One glutamine stands out at this site, a polar side chain on a helical face otherwise built mostly of alanine, valine and threonine. A binder here has to cover greasy surface and still satisfy that glutamine. The target is a Nuclear transport factor 2 family protein from Alphaproteobacteria, and the sequence shown may be one domain of it. The binder is a nanobody, numbered by simple count along the chain rather than by an antibody scheme.

Target sequence: MVDRITEAVAVAQVATAYTVATRNRDVAGLKQLFHENAVMSGYLGPDLMVGGPEPFYDHLSANEVSPDYQSALLSVEVTGMTACARVAESNLFGMSFVNDFHFVKTKDGWLITSKLFHADPPEGQS
Starting nanobody: QVQLVESGGGSVQAGGSLRLSCAASGSALSDYVAGWFRQAPGKEREGVAALLREYGLTYYADSVKGRFTVSLDNAKNTVYLQMNSLKPEDTALYYCAATPKYPKKRVKKNGFTYWGQGTQVTVSA

The glutamine is the target's Gln13. Beside it run the helix residues Ala8, Val9, Ala10, Val14, Thr16 and Ala17, with Arg4 near one end and a strand, Leu73 to Val78, alongside. In the starting design, CDR2 lay mainly over the strand and CDR3 over the helix, while the binder's Asp62 formed a salt bridge with the target's Arg4. Every structure and outcome below was computed by a prediction model; none has been tested at the bench.

Each round applied one or more swaps to the running best, the strongest design so far.

Round 1: Y59W + F112S

I'd call Y59W + F112S a clear loser for predicted binding to the target, by a large margin, so the starting design stayed the running best. Tyr59, in CDR2, had rested on the target's Ala8 and Val76 and hydrogen-bonded to the backbone of Val76. Phe112, in CDR3, had covered Val9. The model could not settle on a reliable placement for the variant, so its new contacts can't be read. Serine is small and polar, which probably suits greasy Val9 poorly, but the two swaps came together and the blame can't be divided.

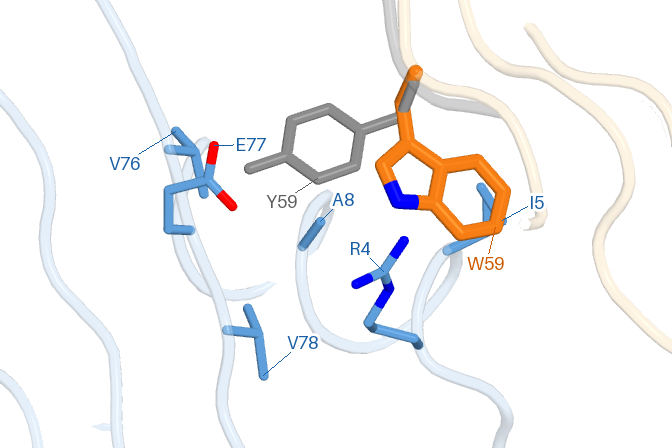
Y59W near the target's Arg4, Ile5, Ala8 and Val76, with the variant laid onto the earlier design's pose; the old side chain is gray, the new one orange and the target's residues blue. The close-ups each come from a single predicted structure, whose polar contacts are dashed; the text counts only contacts that most of the models share.

Round 2: Y59R + K109Y + N110H

Predicted affinity for the target after Y59R + K109Y + N110H was reduced, and the running best did not change. Arg59 kept the hydrogen bond to the backbone of Val76 but lost Tyr59's packing on Ala8 and Val76. In CDR3, Tyr109 found no lasting contact, just like the lysine before it, and His110 lost the hydrogen bond Asn110 had made to the target's Glu7. New contacts from Leu52 to Ala12 and from Thr99 to Gln13 did not make up the difference. A charged arginine is probably a weaker match than tyrosine for the greasy part of this patch.

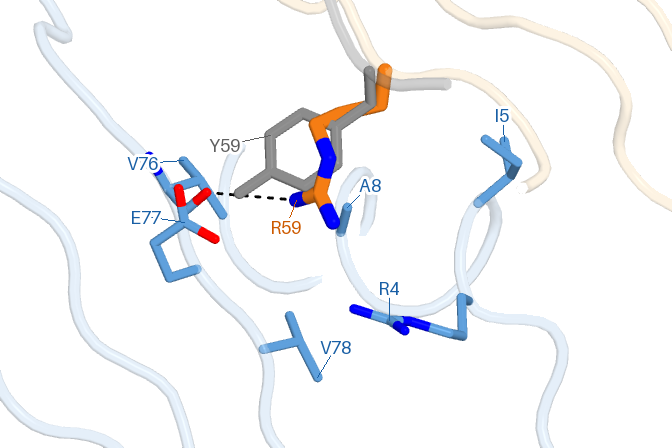
Y59R near the target's Arg4, Ala8, Val76 and Val78.

Round 3: L57V + Y59W

The way I see it, L57V + Y59W was a non-event for predicted binding, and the starting design was kept. Val57, in CDR2, held Leu57's contacts with Leu73, Leu74 and Ser75 on the target's strand and added Val76. Trp59 moved its packing to Arg4, Ile5 and Ala8, giving up the hydrogen bond to Val76. Elsewhere, Phe37 and Ala50 gained contact with Ile5, while Asn110 lost its bond to Glu7. Gains and losses may simply have offset each other. Tryptophan at 59 was therefore not ruinous in every setting, which leaves its part in Round 1 uncertain.

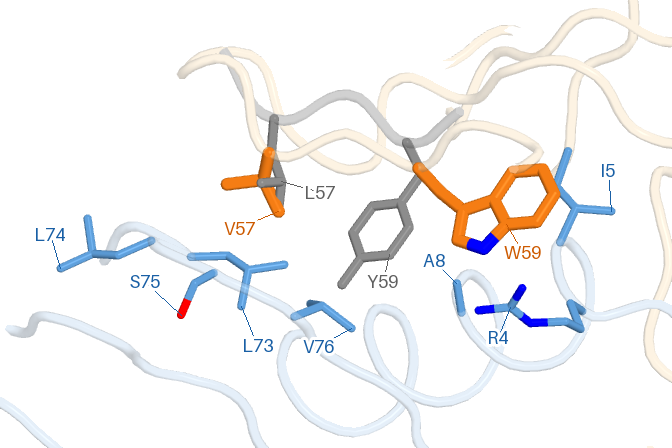
L57V and Y59W near the target's Arg4, Ile5, Ala8, Leu73 and Val76.

Round 4: V107I

I'd call V107I neutral for predicted binding to the target, so the running best stayed put. Val107 sits in CDR3, where it packed on Gln13 and Val14. Isoleucine touched the same two residues. The swap exchanged one greasy side chain for a slightly larger one, and the extra bulk apparently reached nothing new.

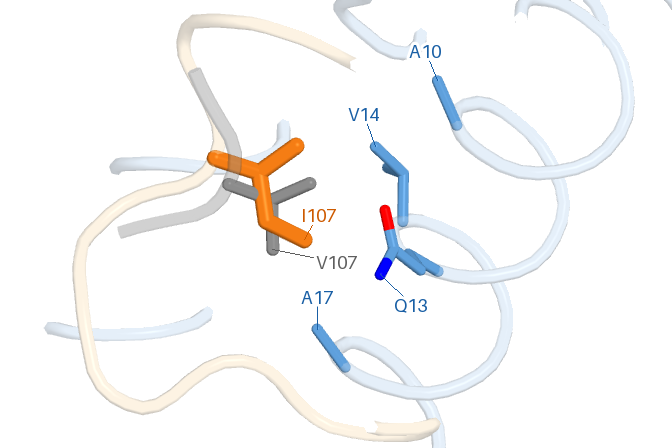
V107I near the target's Ala10, Gln13, Val14 and Ala17.

Round 5: K109F

Predicted affinity for the target after K109F improved, and the swap was carried forward into the running best. Lys109, in CDR3, had made no steady contact. Phe109 packed on Thr6, Val9, Ala10 and Gln13, right on the helical face. As the only swap, it can take the credit. A flat, greasy ring probably suits this surface better than a charged lysine. The rest of the interface shifted too: Arg53 bonded to Thr16, Tyr55 to the backbone of Leu73 and Tyr59 to Arg4, while Asn110 let go of Glu7.

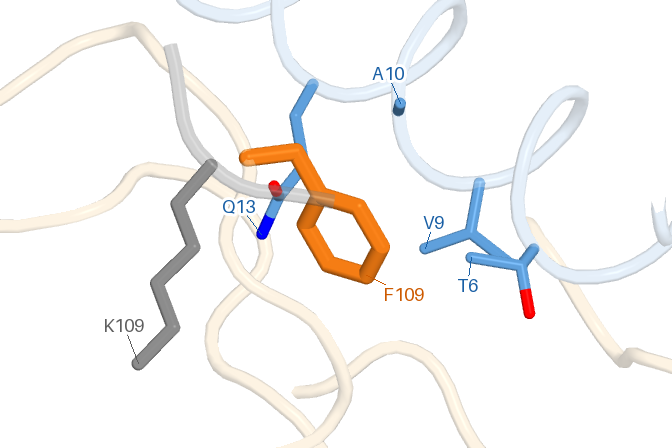
K109F near the target's Thr6, Val9, Ala10 and Gln13.

Round 6: R53N + K101P

The way I see it, R53N + K101P was a gain for predicted binding, and both swaps joined the running best. Arg53, in CDR2, had bonded to Thr16 and packed on Leu73; Asn53 instead hydrogen-bonded to the backbone of Leu73. In CDR3, Pro101 touched the helix near Gln13 and Thr16 as lightly as Lys101 had, adding a graze of Ala12. Arg106 gained a salt bridge with the target's Asp108, though Tyr55 lost its bond to Leu73 and Phe109 its packing on Val9 and Ala10. Asparagine's compact polar side chain may suit the strand's backbone, but the pair can't be separated.

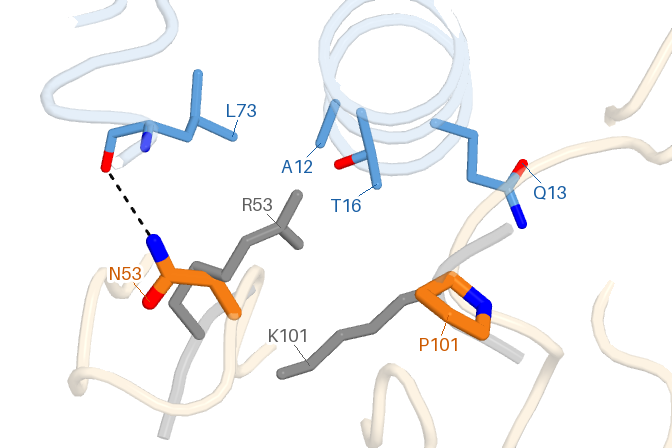
R53N and K101P near the target's Ala12, Gln13, Thr16 and Leu73.

Round 7: L57F + N110K

I'd call L57F + N110K a heavy loser for predicted binding to the target, and it was dropped. Phe57 still packed on Leu73 and Ser75 and picked up Val76, but lost Leu74. Lys110 had no steady contact where Asn110 had lightly touched Thr6, Glu7, Ala10 and Lys105. Tyr59 also lost a hydrogen bond to the backbone of Val78, even as Phe109 regained Val9 and Ala10. These modest changes don't explain so large a fall.

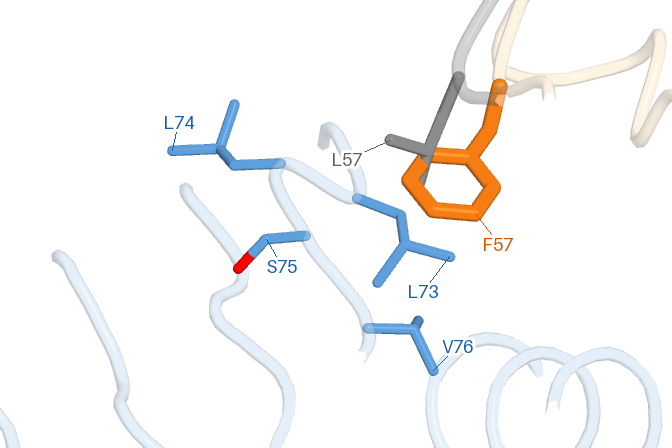
L57F near the target's Leu73, Leu74, Ser75 and Val76.

Round 8: N53S + G111H

Predicted affinity for the target after N53S + G111H was sharply reduced, so the running best kept Asn53 and Gly111. Ser53 lost the hydrogen bond to the backbone of Leu73, perhaps because its side chain is shorter. His111, in CDR3, only brushed Thr6, much as glycine had. Nearby, Leu52 lost its packing on Val9, Ala12 and Val76, a substantial loss of greasy contact, while Tyr55 gained packing on Leu73. Which swap did more harm is unclear.

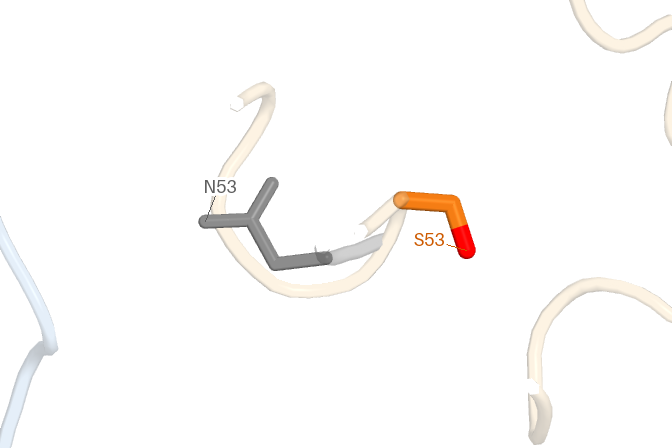
N53S, with the old binder laid onto the new pose and no target residue close enough to be drawn.

Round 9: Y55D + N110G

The way I see it, Y55D + N110G was a gain for predicted binding, and both swaps were carried forward. Residue 55, in CDR2, had barely met the target's Ser71 as tyrosine and barely met Ala72 as aspartate. In CDR3, Gly110 formed a hydrogen bond to Gln13 through its own backbone, in place of Asn110's loose touches. Phe109 regained Ala10, while Arg106 lost its salt bridge with Asp108. With no side chain in the way, glycine may let the loop's backbone come closer to Gln13, though Y55D may have contributed as well.

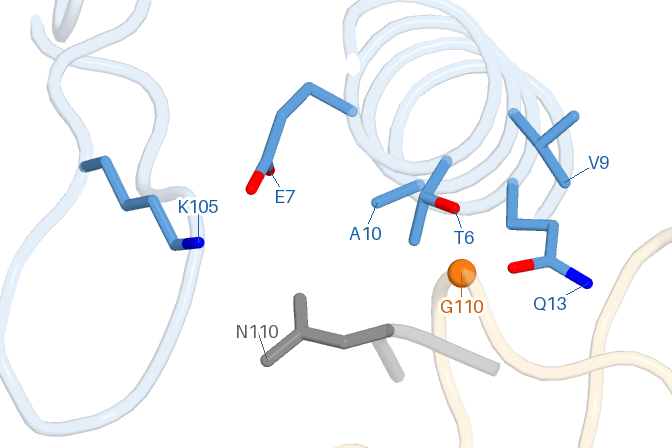
N110G near the target's Thr6, Glu7, Ala10, Gln13 and Lys105.

Round 10: V33A + P103R + G110S

I'd call V33A + P103R + G110S a loser for predicted binding to the target, and the running best was unchanged. Val33, in CDR1, had packed on Val9; Ala33 scarcely reached it. In CDR3, Arg103 swapped proline's packing on Gln13 for a hydrogen bond to it, and Ser110 lost glycine's backbone bond to the same residue. Asp55 gained a bond to the backbone of Leu73 as Asn53 lost its own. Alanine's smaller greasy surface is one likely cost, but three swaps moved at once.

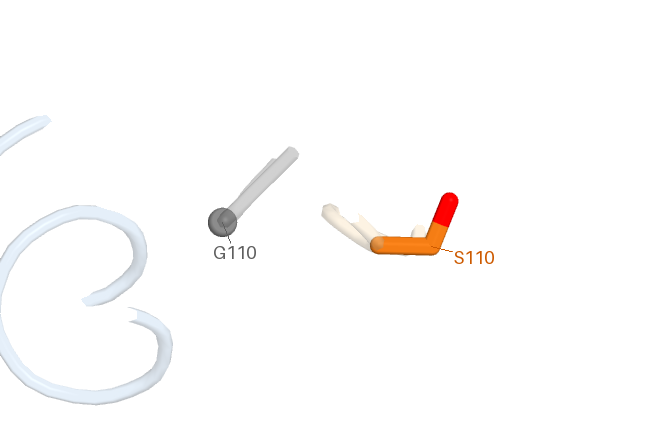
G110S, with the old binder laid onto the new pose and no target residue close enough to be drawn.

Round 11: L57Y + Y59F

Predicted affinity for the target after L57Y + Y59F was reduced, and both positions stayed as they were. Tyr57 packed on Leu74, Ser75 and Val76 and bonded to the backbone of Val76, but left Leu73. Phe59 packed on Ile5, Ala8 and Val76, losing Tyr59's packing on Arg4 and its hydrogen bond to the backbone of Val78. Phenylalanine has no hydroxyl, so it cannot replace that bond, which may account for part of the drop.

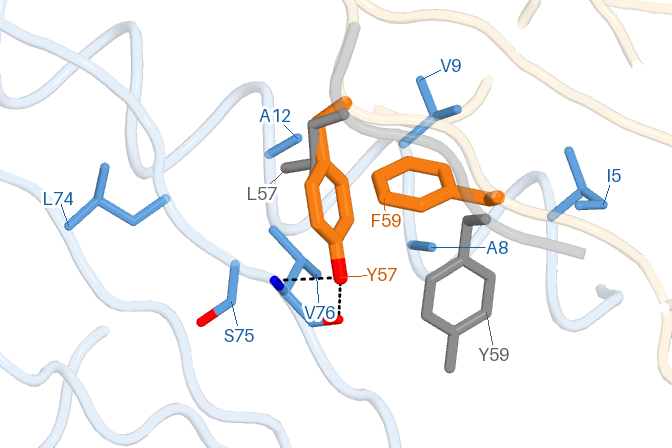
Y59F and L57Y near the target's Ile5, Ala8, Leu74, Ser75 and Val76.

Round 12: A50G + D55K + G110D

The way I see it, A50G + D55K + G110D was a loss for predicted binding, and none of it was kept. In CDR2, Gly50 kept a faint touch on Ile5 but lost the one on Val9, and Lys55 brushed Ala72 just as aspartate had. In CDR3, Asp110 lost the backbone bond to Gln13. Gly47's backbone bond to Asp3 and Phe109's packing on Val14 also went. The added side chain at 110 may have crowded that spot, but the round doesn't isolate it.

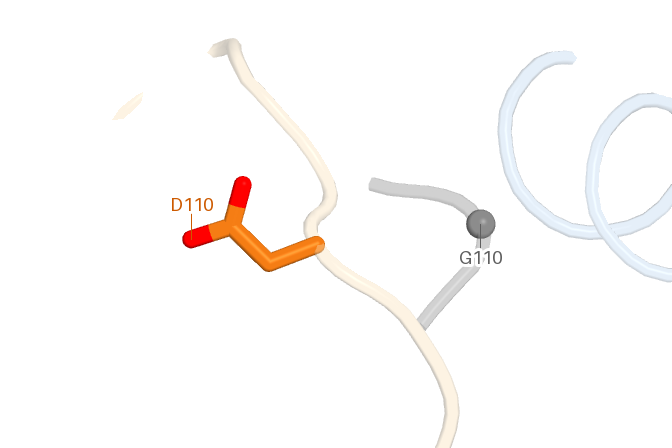
G110D, with the old binder laid onto the new pose and no target residue close enough to be drawn.

Round 13: K108A + G110K

I'd call K108A + G110K a loser for predicted binding to the target, so the running best held. Lys108, in CDR3, had only grazed Gln13; Ala108 grazed the target's Asp108 and Gly109 instead. Lys110 made no steady contact, and the backbone bond to Gln13 was gone again. Phe109 gained Thr6 and Val9 but lost Val14, and Arg106 gained packing on Gln32. The lost bond at Gln13 is a plausible cost, with K108A's share unknown.

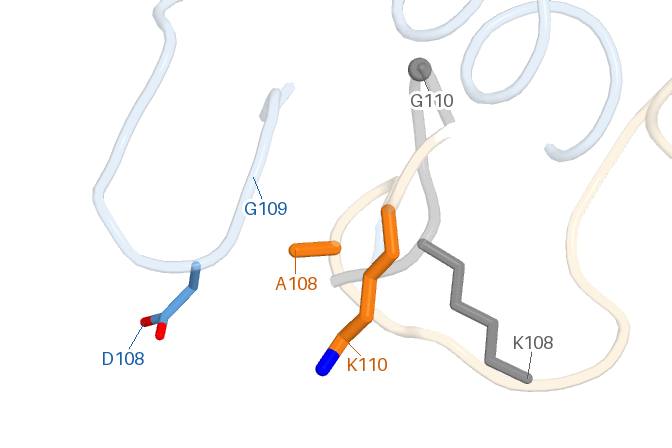
G110K and K108A near the target's Asp108 and Gly109, with the old binder laid onto the new pose.

Round 14: V33A + R106Y

Predicted affinity for the target after V33A + R106Y was reduced, and the running best was retained. Ala33 again barely met Val9. In CDR3, Arg106 had hydrogen-bonded to the backbone of Gln32 and Asp108, whereas Tyr106 held nothing steadily. Phe109 gained packing on Leu33. Tyrosine's shorter reach may explain the lost bonds, but the cost can't be split between the two swaps.

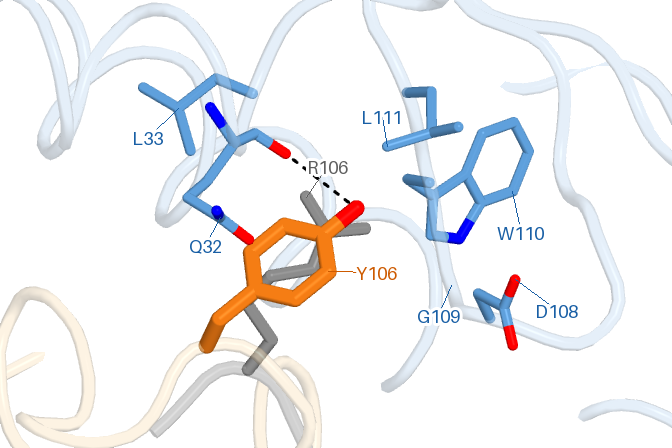
R106Y near the target's Gln32, Leu33, Asp108, Gly109 and Trp110.

Round 15: L57Q + F109W

The way I see it, L57Q + F109W was a severe loss for predicted binding, and the running best kept Leu57 and Phe109. Leu57 had packed on Leu73, Leu74 and Ser75, and Phe109 on Ala10, Gln13 and Val14. The model gave no trustworthy placement for the variant, so neither new side chain's contacts can be described. Polar glutamine is probably a poor stand-in for leucine on this strand, but the failure can't be pinned on either swap.

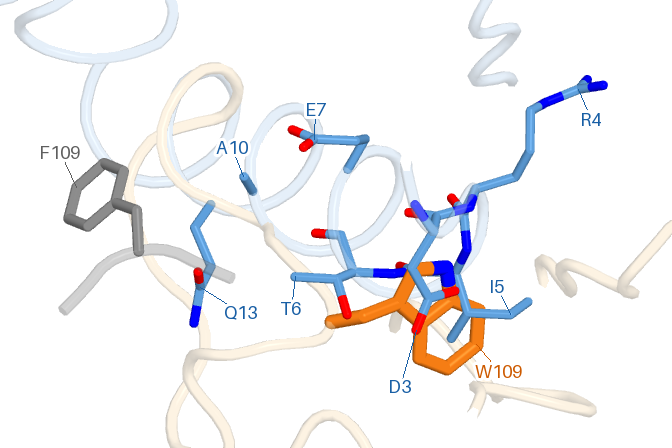
F109W near the target's Arg4, Ile5, Thr6, Ala10 and Gln13, with the variant laid onto the earlier design's pose.

Round 16: V33I + Y102T + V107N

I'd call V33I + Y102T + V107N a winner for predicted binding to the target, and all three swaps entered the running best. Ile33 kept the packing on Val9 and added Gln13. In CDR3, Thr102 held on to Thr16 but gave up Tyr102's contacts with Ala17 and Val20. Residue 107 no longer had a steady contact before the swap, and asparagine made none either. Isoleucine's extra greasy bulk is a plausible source of the gain, though the three swaps were not separated.

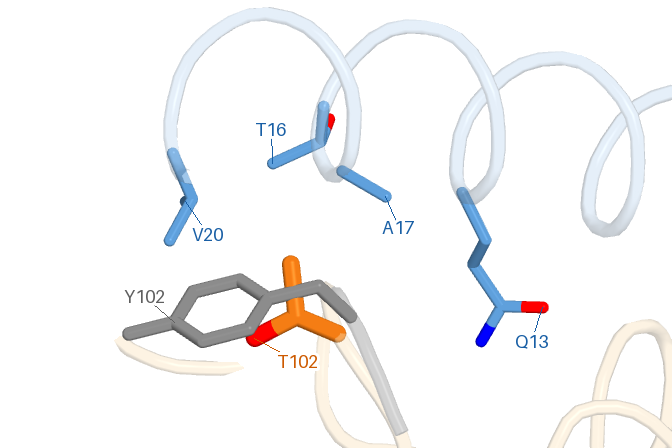
Y102T near the target's Gln13, Thr16, Ala17 and Val20.

The design from Round 16 was the best overall, with predicted binding far stronger than the starting design's.

Final design: QVQLVESGGGSVQAGGSLRLSCAASGSALSDYIAGWFRQAPGKEREGVAALLNEDGLTYYADSVKGRFTVSLDNAKNTVYLQMNSLKPEDTALYYCAATPPTPKKRNKFGGFTYWGQGTQVTVSA

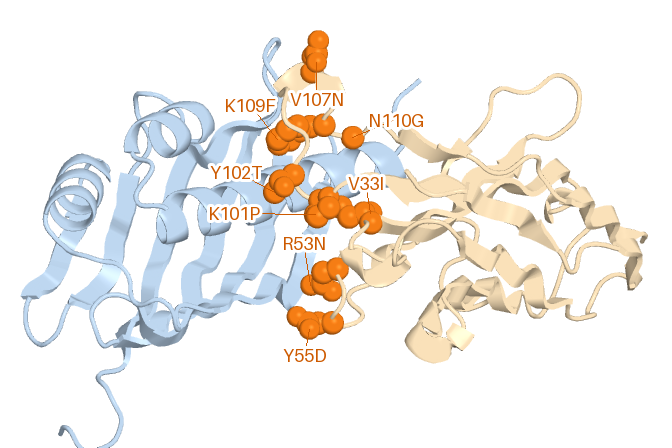
The whole final complex, with the target in pale blue, the binder in pale orange and the side chains that differ from the start as orange spheres.

What this target wants from a binder

The predictions favor greasy side chains over the helix. Phenylalanine at 109 has the firmest support, since it helped on its own; tyrosine and tryptophan there appeared only in losing combinations. At 33, isoleucine came with a gain, while alanine lost in both its rounds, always in company. Phe112 still covers Val9 in the final model, and its only replacement, serine, came in a failed pair.

Around Gln13, the predictions favor glycine at 110, whose backbone bonds to that residue. Serine, aspartate and lysine each lost the bond in losing combinations. Pro100 also bonds to Gln13 through its backbone, and Pro103 packs on it.

Along the strand, leucine at 57 looks safest: valine was tolerated beside Y59W, while phenylalanine, tyrosine and glutamine all sat in losing groups. Tyrosine at 59 both packs and hydrogen-bonds; arginine and phenylalanine accompanied losses, and tryptophan gave mixed results. Asparagine at 53 reaches the backbone of Leu73, a bond serine did not keep.

At the edges, Asp62 pairs with the target's Arg4, and Arg106 bonds to the backbone of Gln32 and Trp110. Position 107 looks forgiving. The main things to avoid are shrinking the greasy contacts on Val9, placing a side chain at 110, and putting polar groups where leucine meets the strand. Most of these lessons come from combined swaps, so single-swap tests would be the natural way to firm them up.